Side-chain substitutions in a minibinder against a BetR domain protein

The target was a transcription regulator BetR N-terminal domain-containing protein from Nocardioidaceae.

Target sequence: MLVGMNTFHAAAEAVAGEVRAEMARQRKTQAELATILGTTTATAGRRLDGSVPFDVVELCMVAGWLGTSPDRFTATLPTVAAS

Starting binder: SEEEEEEEAEELESLADSLVAPYFKDPEDRVKVLKRLKDINEKIERTIKNPEIKFKAQILLLRVFVAAKNNLEEFDRRIDAFEKNLKIIIKESQ

All structures and binding effects described here came from computation, not from experiment.

The first design combined Y23R and Q58L, and computed binding fell sharply. The binder's loop residue Y23 had hydrogen-bonded to the target's S69 and lain against P70, while Q58, in helix 3, had touched the target's D55. An aromatic ring and a polar amide were removed together, and no reliable bound arrangement emerged to show which mattered. The starting binder remained the baseline.

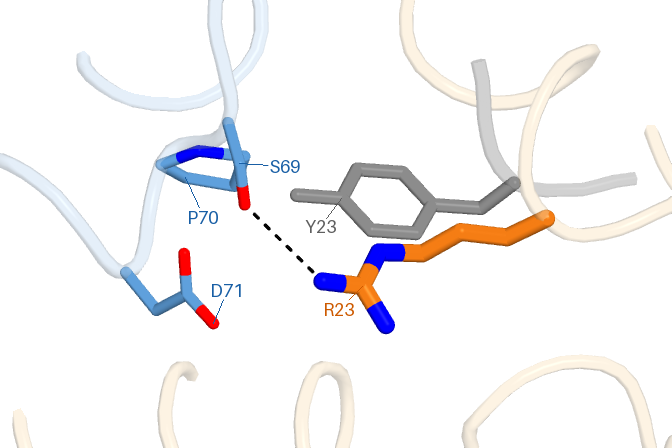
Y23R is shown near S69, P70 and D71, with the old side chain gray, the new one orange and target residues blue. Only one of the repeated predictions is pictured each time, with dashes for its possible hydrogen bonds; the text counts only contacts that most of the models share.

V20G with N41S was predicted to stabilize the complex. Position 20, in helix 1, had no lasting target contact before or after. In helix 2, N41 had rested on the target's V56, whereas the smaller serine only grazed D55, V56 and V57. The binder's Q58 gained a hydrogen bond to the V56 backbone, and its E45 no longer sat near the like-charged D55. The shorter side chain may have let this region settle better, although neither substitution was tested alone. This design became the baseline.

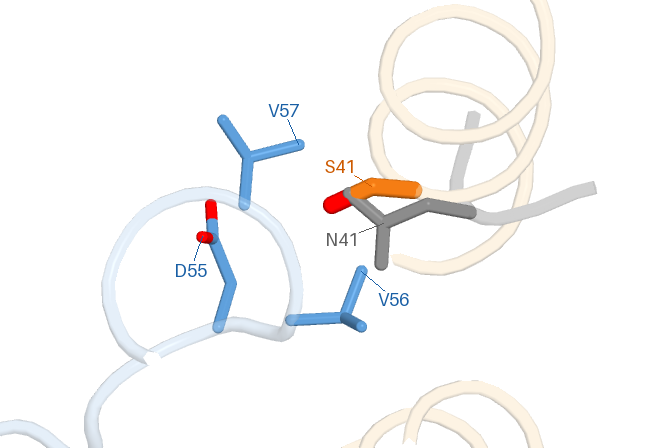
N41S is shown beside the target's D55, V56 and V57.

With E45D and E52I, computed binding dropped steeply. Neither acid at binder position 45 made a steady contact. In helix 3, E52 had lain against the target's F8, and isoleucine reached G4 and M5 as well. These added contacts did not explain the loss, and the baseline was kept.

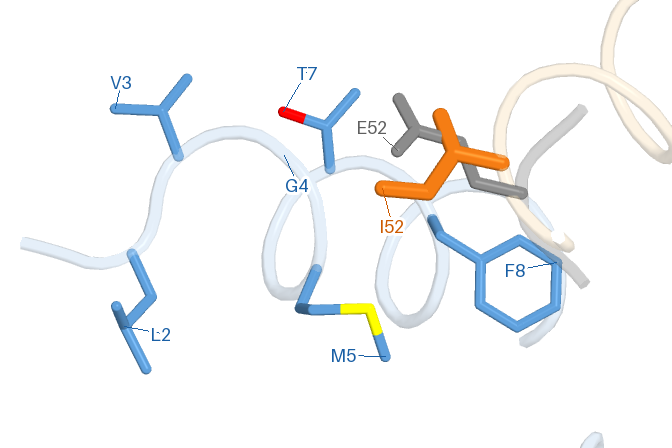
E52I is shown with the target's G4, M5, F8 and their neighbors.

E52Y and V66T were predicted to destabilize the complex. The tyrosine spread over the target's G4, T7 and F8, and the binder's P51 picked up M5. Threonine, similar in shape to valine, kept helix 3 against the target's P70 and D71 and added a hydrogen bond to D71. Partly burying a hydroxyl can cost more than its bond repays, but the contacts gave no clear cause. Neither substitution was retained.

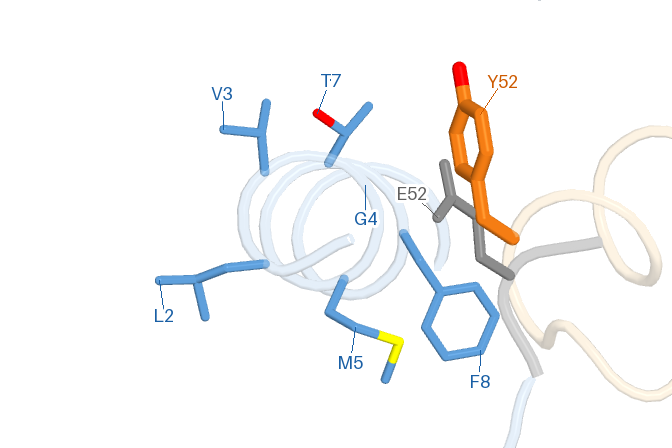
E52Y is shown with the target's G4, T7, F8 and nearby residues.

Pairing F55N with L62A sent computed binding far down. Both positions lay in helix 3, where F55 had nestled among the target's F8, A11, A12 and P53, and L62 had met V56, L59 and P70. A polar amide and a lone methyl group probably could not cover these nonpolar patches. The variant had no dependable placement on the target and was dropped.

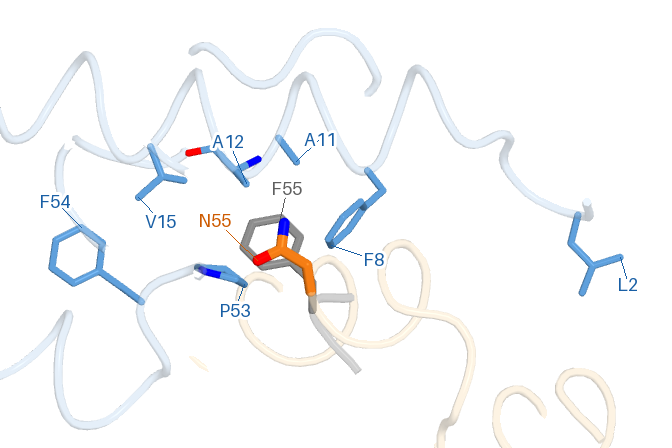
F55N is shown among target residues including F8, A11, A12 and P53.

L37Y with K56L was predicted to destabilize the complex severely. The binder's L37, in helix 2, had only skimmed the target's V56, V57 and C60, and its K56, in helix 3, had no persistent partner. The model could not place the variant with confidence, a result those sparse contacts did not explain. The baseline stood.

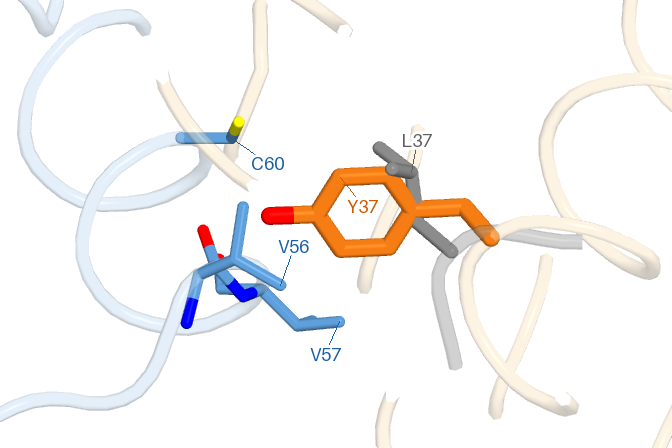
L37Y, laid onto the earlier design's pose, is shown near the target's V56, V57 and C60.

E45Q and R63S left computed binding essentially unchanged. The neutral glutamine just reached the target's D55. In helix 3, R63 had brushed the target's T74, L77, P78 and T79, and serine gave up those contacts. Both positions seemed peripheral, and the baseline stayed as it was.

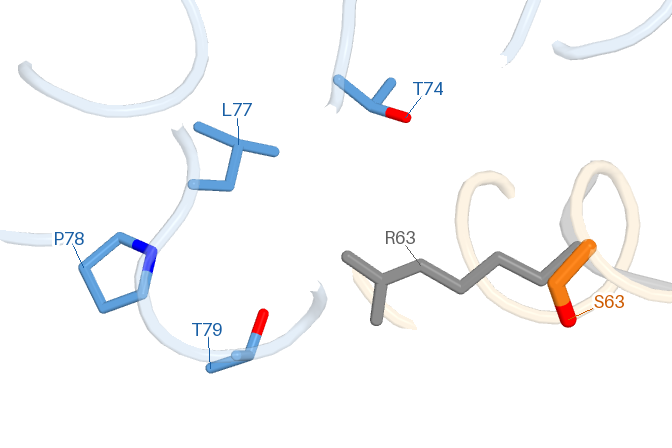
R63S is shown near the target's T74, L77, P78 and T79.

Computed binding went down heavily with L37F and S41H, leaving the baseline in place. Both substitutions put rings on helix 2, where leucine and serine had lightly touched the target around V56 and V57. Crowding was a possible cause, but without a trustworthy bound structure it remained an inference.

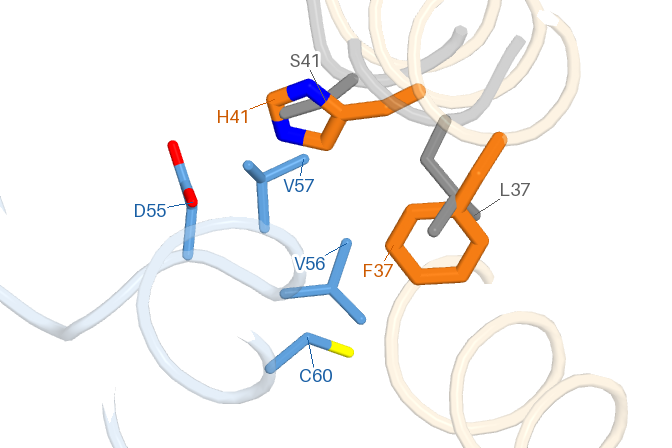
L37F and S41H are shown facing the target's D55, V56, V57 and C60.

Y23S with L37I also produced a large fall in computed binding and was discarded. In the baseline, the binder's Y23 lay against the target's A63, G64 and P70 and hydrogen-bonded to the T68 backbone. Serine kept a hydroxyl but lacked the ring and its reach. Isoleucine altered the branching at position 37 without adding bulk. No convincing complex was found, so the two effects could not be separated.

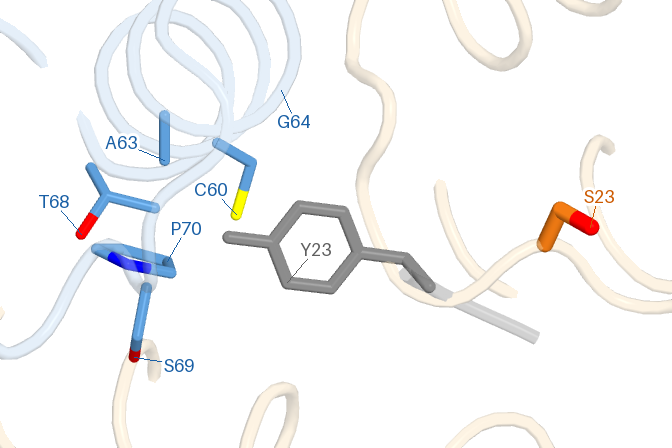
Y23S is shown with target residues including A63, G64, T68 and P70.

E45K and Q58R were predicted to destabilize the complex, so they were not kept. Both new side chains formed salt bridges with the target's D55, and the binder's S41 hydrogen-bonded to it too. R58 touched the target's V56 but lacked the glutamine's hydrogen bond to its backbone. Salt bridges must compete with water, and these perhaps failed to make up for that lost bond.

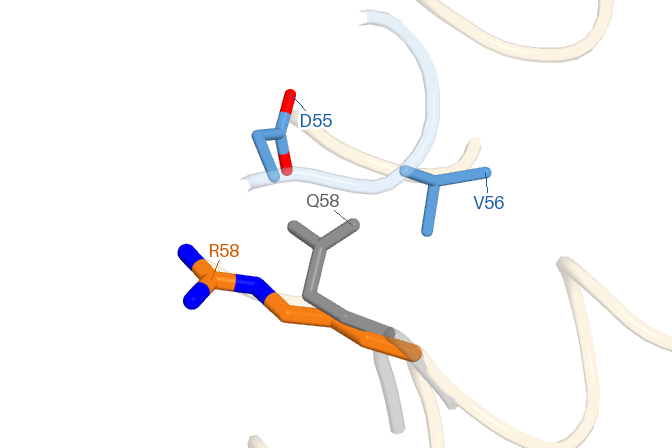
Q58R is shown beside the target's D55 and V56.

The combination of L61W and F65T lowered computed binding greatly. In helix 3, L61 had leaned on the target's V56, and F65 had covered C60 and P70. Tryptophan may have been too bulky for the first site, or threonine too small and polar for the second. The design yielded no credible bound structure and was set aside.

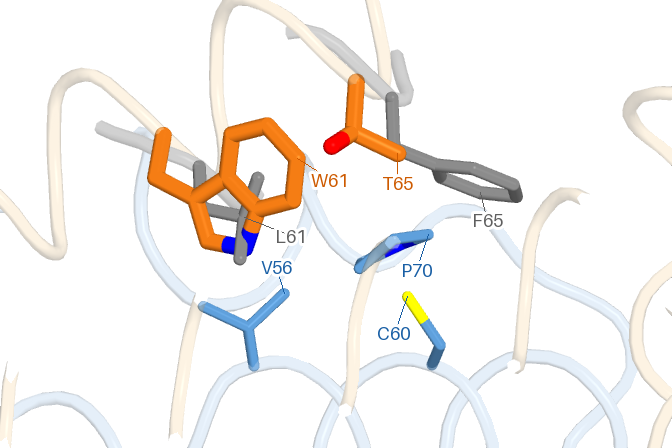
L61W and F65T are shown against the target's V56, C60 and P70.

With Y23L and L62F, computed binding went down. Leucine at binder position 23 held none of the tyrosine's contacts. F62 kept the target's V56, L59 and P70 and added C60 and T74, while the binder's R63 bonded to the T74 backbone. The broader contact from helix 3 may not have offset losing the loop's hold, consistent with the other designs lacking Y23. The baseline was unchanged.

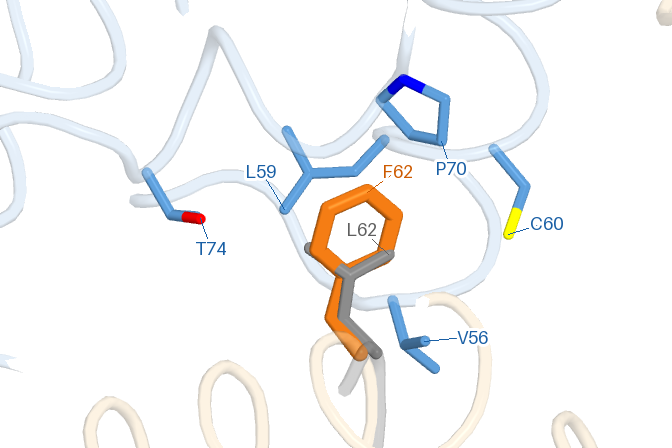
L62F is shown among the target's V56, L59, C60, P70 and T74.

L15R and S18I, both in helix 1, raised computed binding. Arginine preserved the leucine's contact with the target's M61 and added a hydrogen bond to the backbone of the target's L37. S18 had only grazed the target's M61, G64 and W65, whereas isoleucine sat firmly against I36, M61 and W65. A larger hydrocarbon side chain plausibly suited this nonpolar surface, though the gain belonged to the pair. Both entered the baseline.

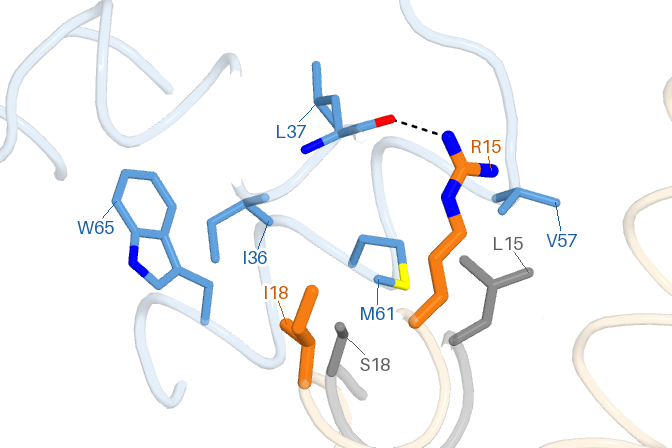
S18I and L15R are shown with the target's I36, L37, V57, M61 and W65.

E5A with F65Y was predicted to stabilize the complex further. Position 5, in helix 1, made no steady target contact either way, and Y65 covered the target's C60 and P70 as phenylalanine had. The binder's I18 shifted from the target's I36 toward G64, and Y23 traded its hydrogen bond to the T68 backbone for one to S69. These small adjustments did not clearly explain the gain. The design became the new baseline.

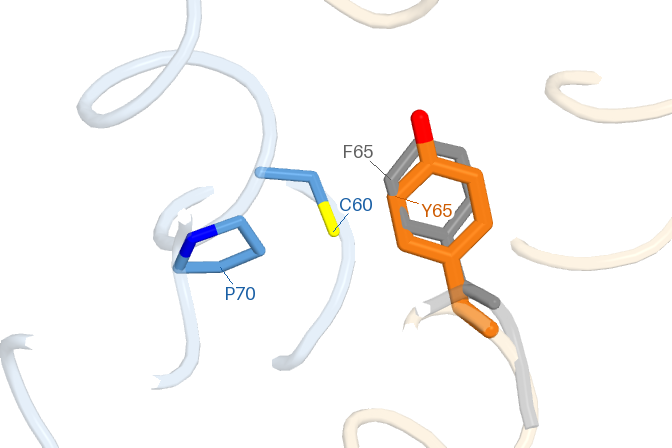
F65Y is shown against the target's C60 and P70.

S14K and L34K brought a steep decline in computed binding and were rejected. Position 14, in helix 1, had no stable contact in either form. In helix 2, L34 had pressed against the target's V57, which lysine scarcely reached. Helix 1 also rearranged its contacts: R15 and I18 left the target's M61, while L19 gained I36, G64 and W65. A charge beside the nonpolar valine may have unsettled this side of the interface.

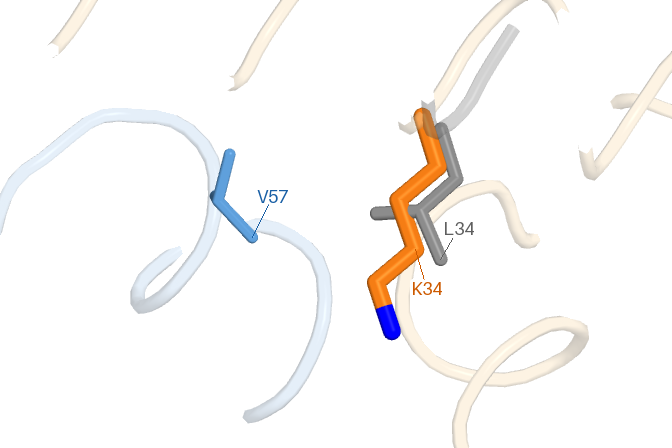
L34K is shown next to the target's V57.

For E52D with L60T, the prediction was a strongly destabilized complex. The aspartate stayed against the target's F8 and added a hydrogen bond to T7. Binder position 60 only brushed the target's V80, before and after, and I18 moved from G64 back to I36. The contacts offered little explanation, although both new residues favor helices less than those they replaced and might have weakened helix 3. The baseline held.

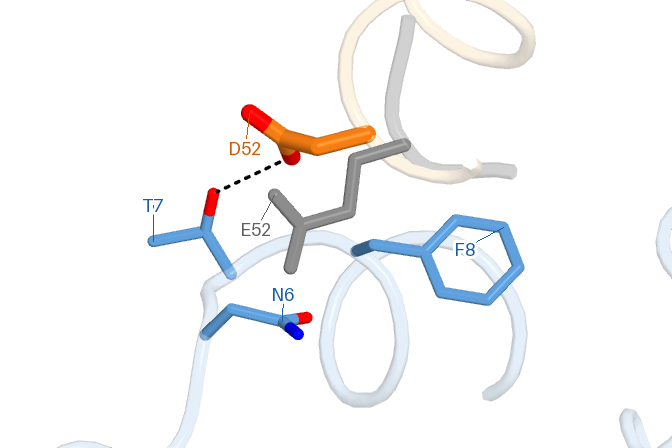
E52D is shown near the target's N6, T7 and F8.

Computed binding fell a long way with R15K and F55M, which were not carried forward. Lysine still touched the target's M61. Methionine kept the target's F8 and A11 but lost A12 and P53, and the binder's E52 and Q58 lost contacts with F8 and D55, respectively. A flexible chain probably filled this patch less well than a flat ring.

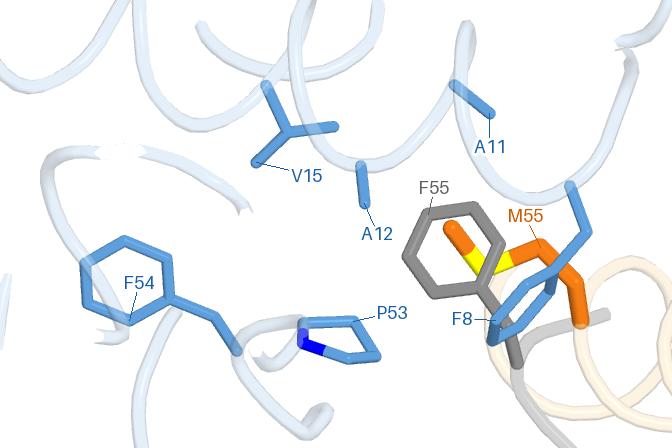
F55M is shown among target residues including F8, A11, A12 and P53.

L37Y with F55L was predicted to destabilize the complex greatly, and the baseline was retained. Tyrosine replaced a binder leucine that had just touched the target's V56 and V57, while position 55 lost the ring that had met F8, A11, A12 and P53. No bound arrangement was reliable. Each position had also been changed in other designs that fared poorly, so either could have been responsible.

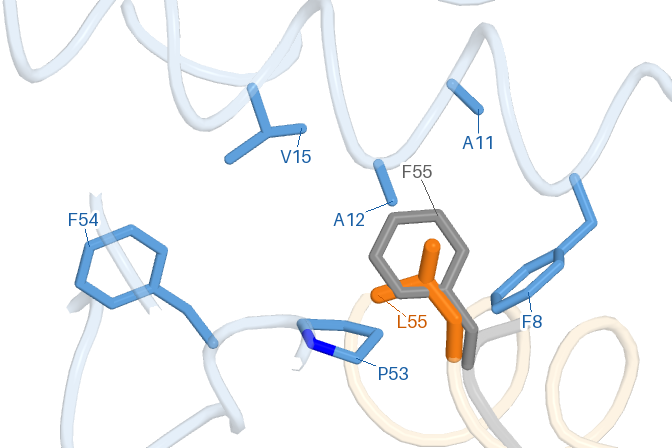
F55L, laid onto the earlier design's pose, is shown near the target's F8, A11, A12 and P53.

The best design overall carried E5A, L15R, S18I, V20G, N41S and F65Y. Its computed binding was far above that of the starting binder, and its interface was modelled with confidence.

Final binder: SEEEAEEEAEELESRADILGAPYFKDPEDRVKVLKRLKDISEKIERTIKNPEIKFKAQILLLRVYVAAKNNLEEFDRRIDAFEKNLKIIIKESQ

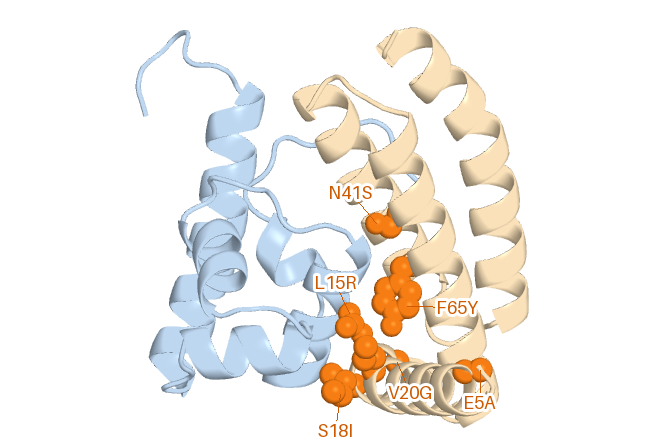
The whole final complex is shown with the target pale blue, the binder pale orange and the side chains that differ from the start as orange spheres.

Since substitutions always came in pairs, preferences at single positions remained inferences. The predictions favored a largely nonpolar face on binder helix 3: phenylalanine at 55 against the target's F8, A11, A12 and P53, leucines at 61 and 62 against V56, and an aromatic ring at 65, tyrosine in the best design, over C60 and P70. They favored two polar anchors, the binder's Q58 bonded to the target's V56 backbone and its Y23 bonded to S69 beside P70. From the other helices, they favored isoleucine at 18 with arginine at 15 over the target's M61, leucine at 34 against V57, and a small serine at 41.

The predictions disfavored designs that removed the rings at binder positions 23, 55 or 65, put a charge at 34, or replaced the binder's L37 or E52, even where the original contact looked modest. Extra salt bridges to the target's D55 brought no computed benefit. What they favored most consistently was keeping the target's nonpolar patches covered with side chains of fitting shape.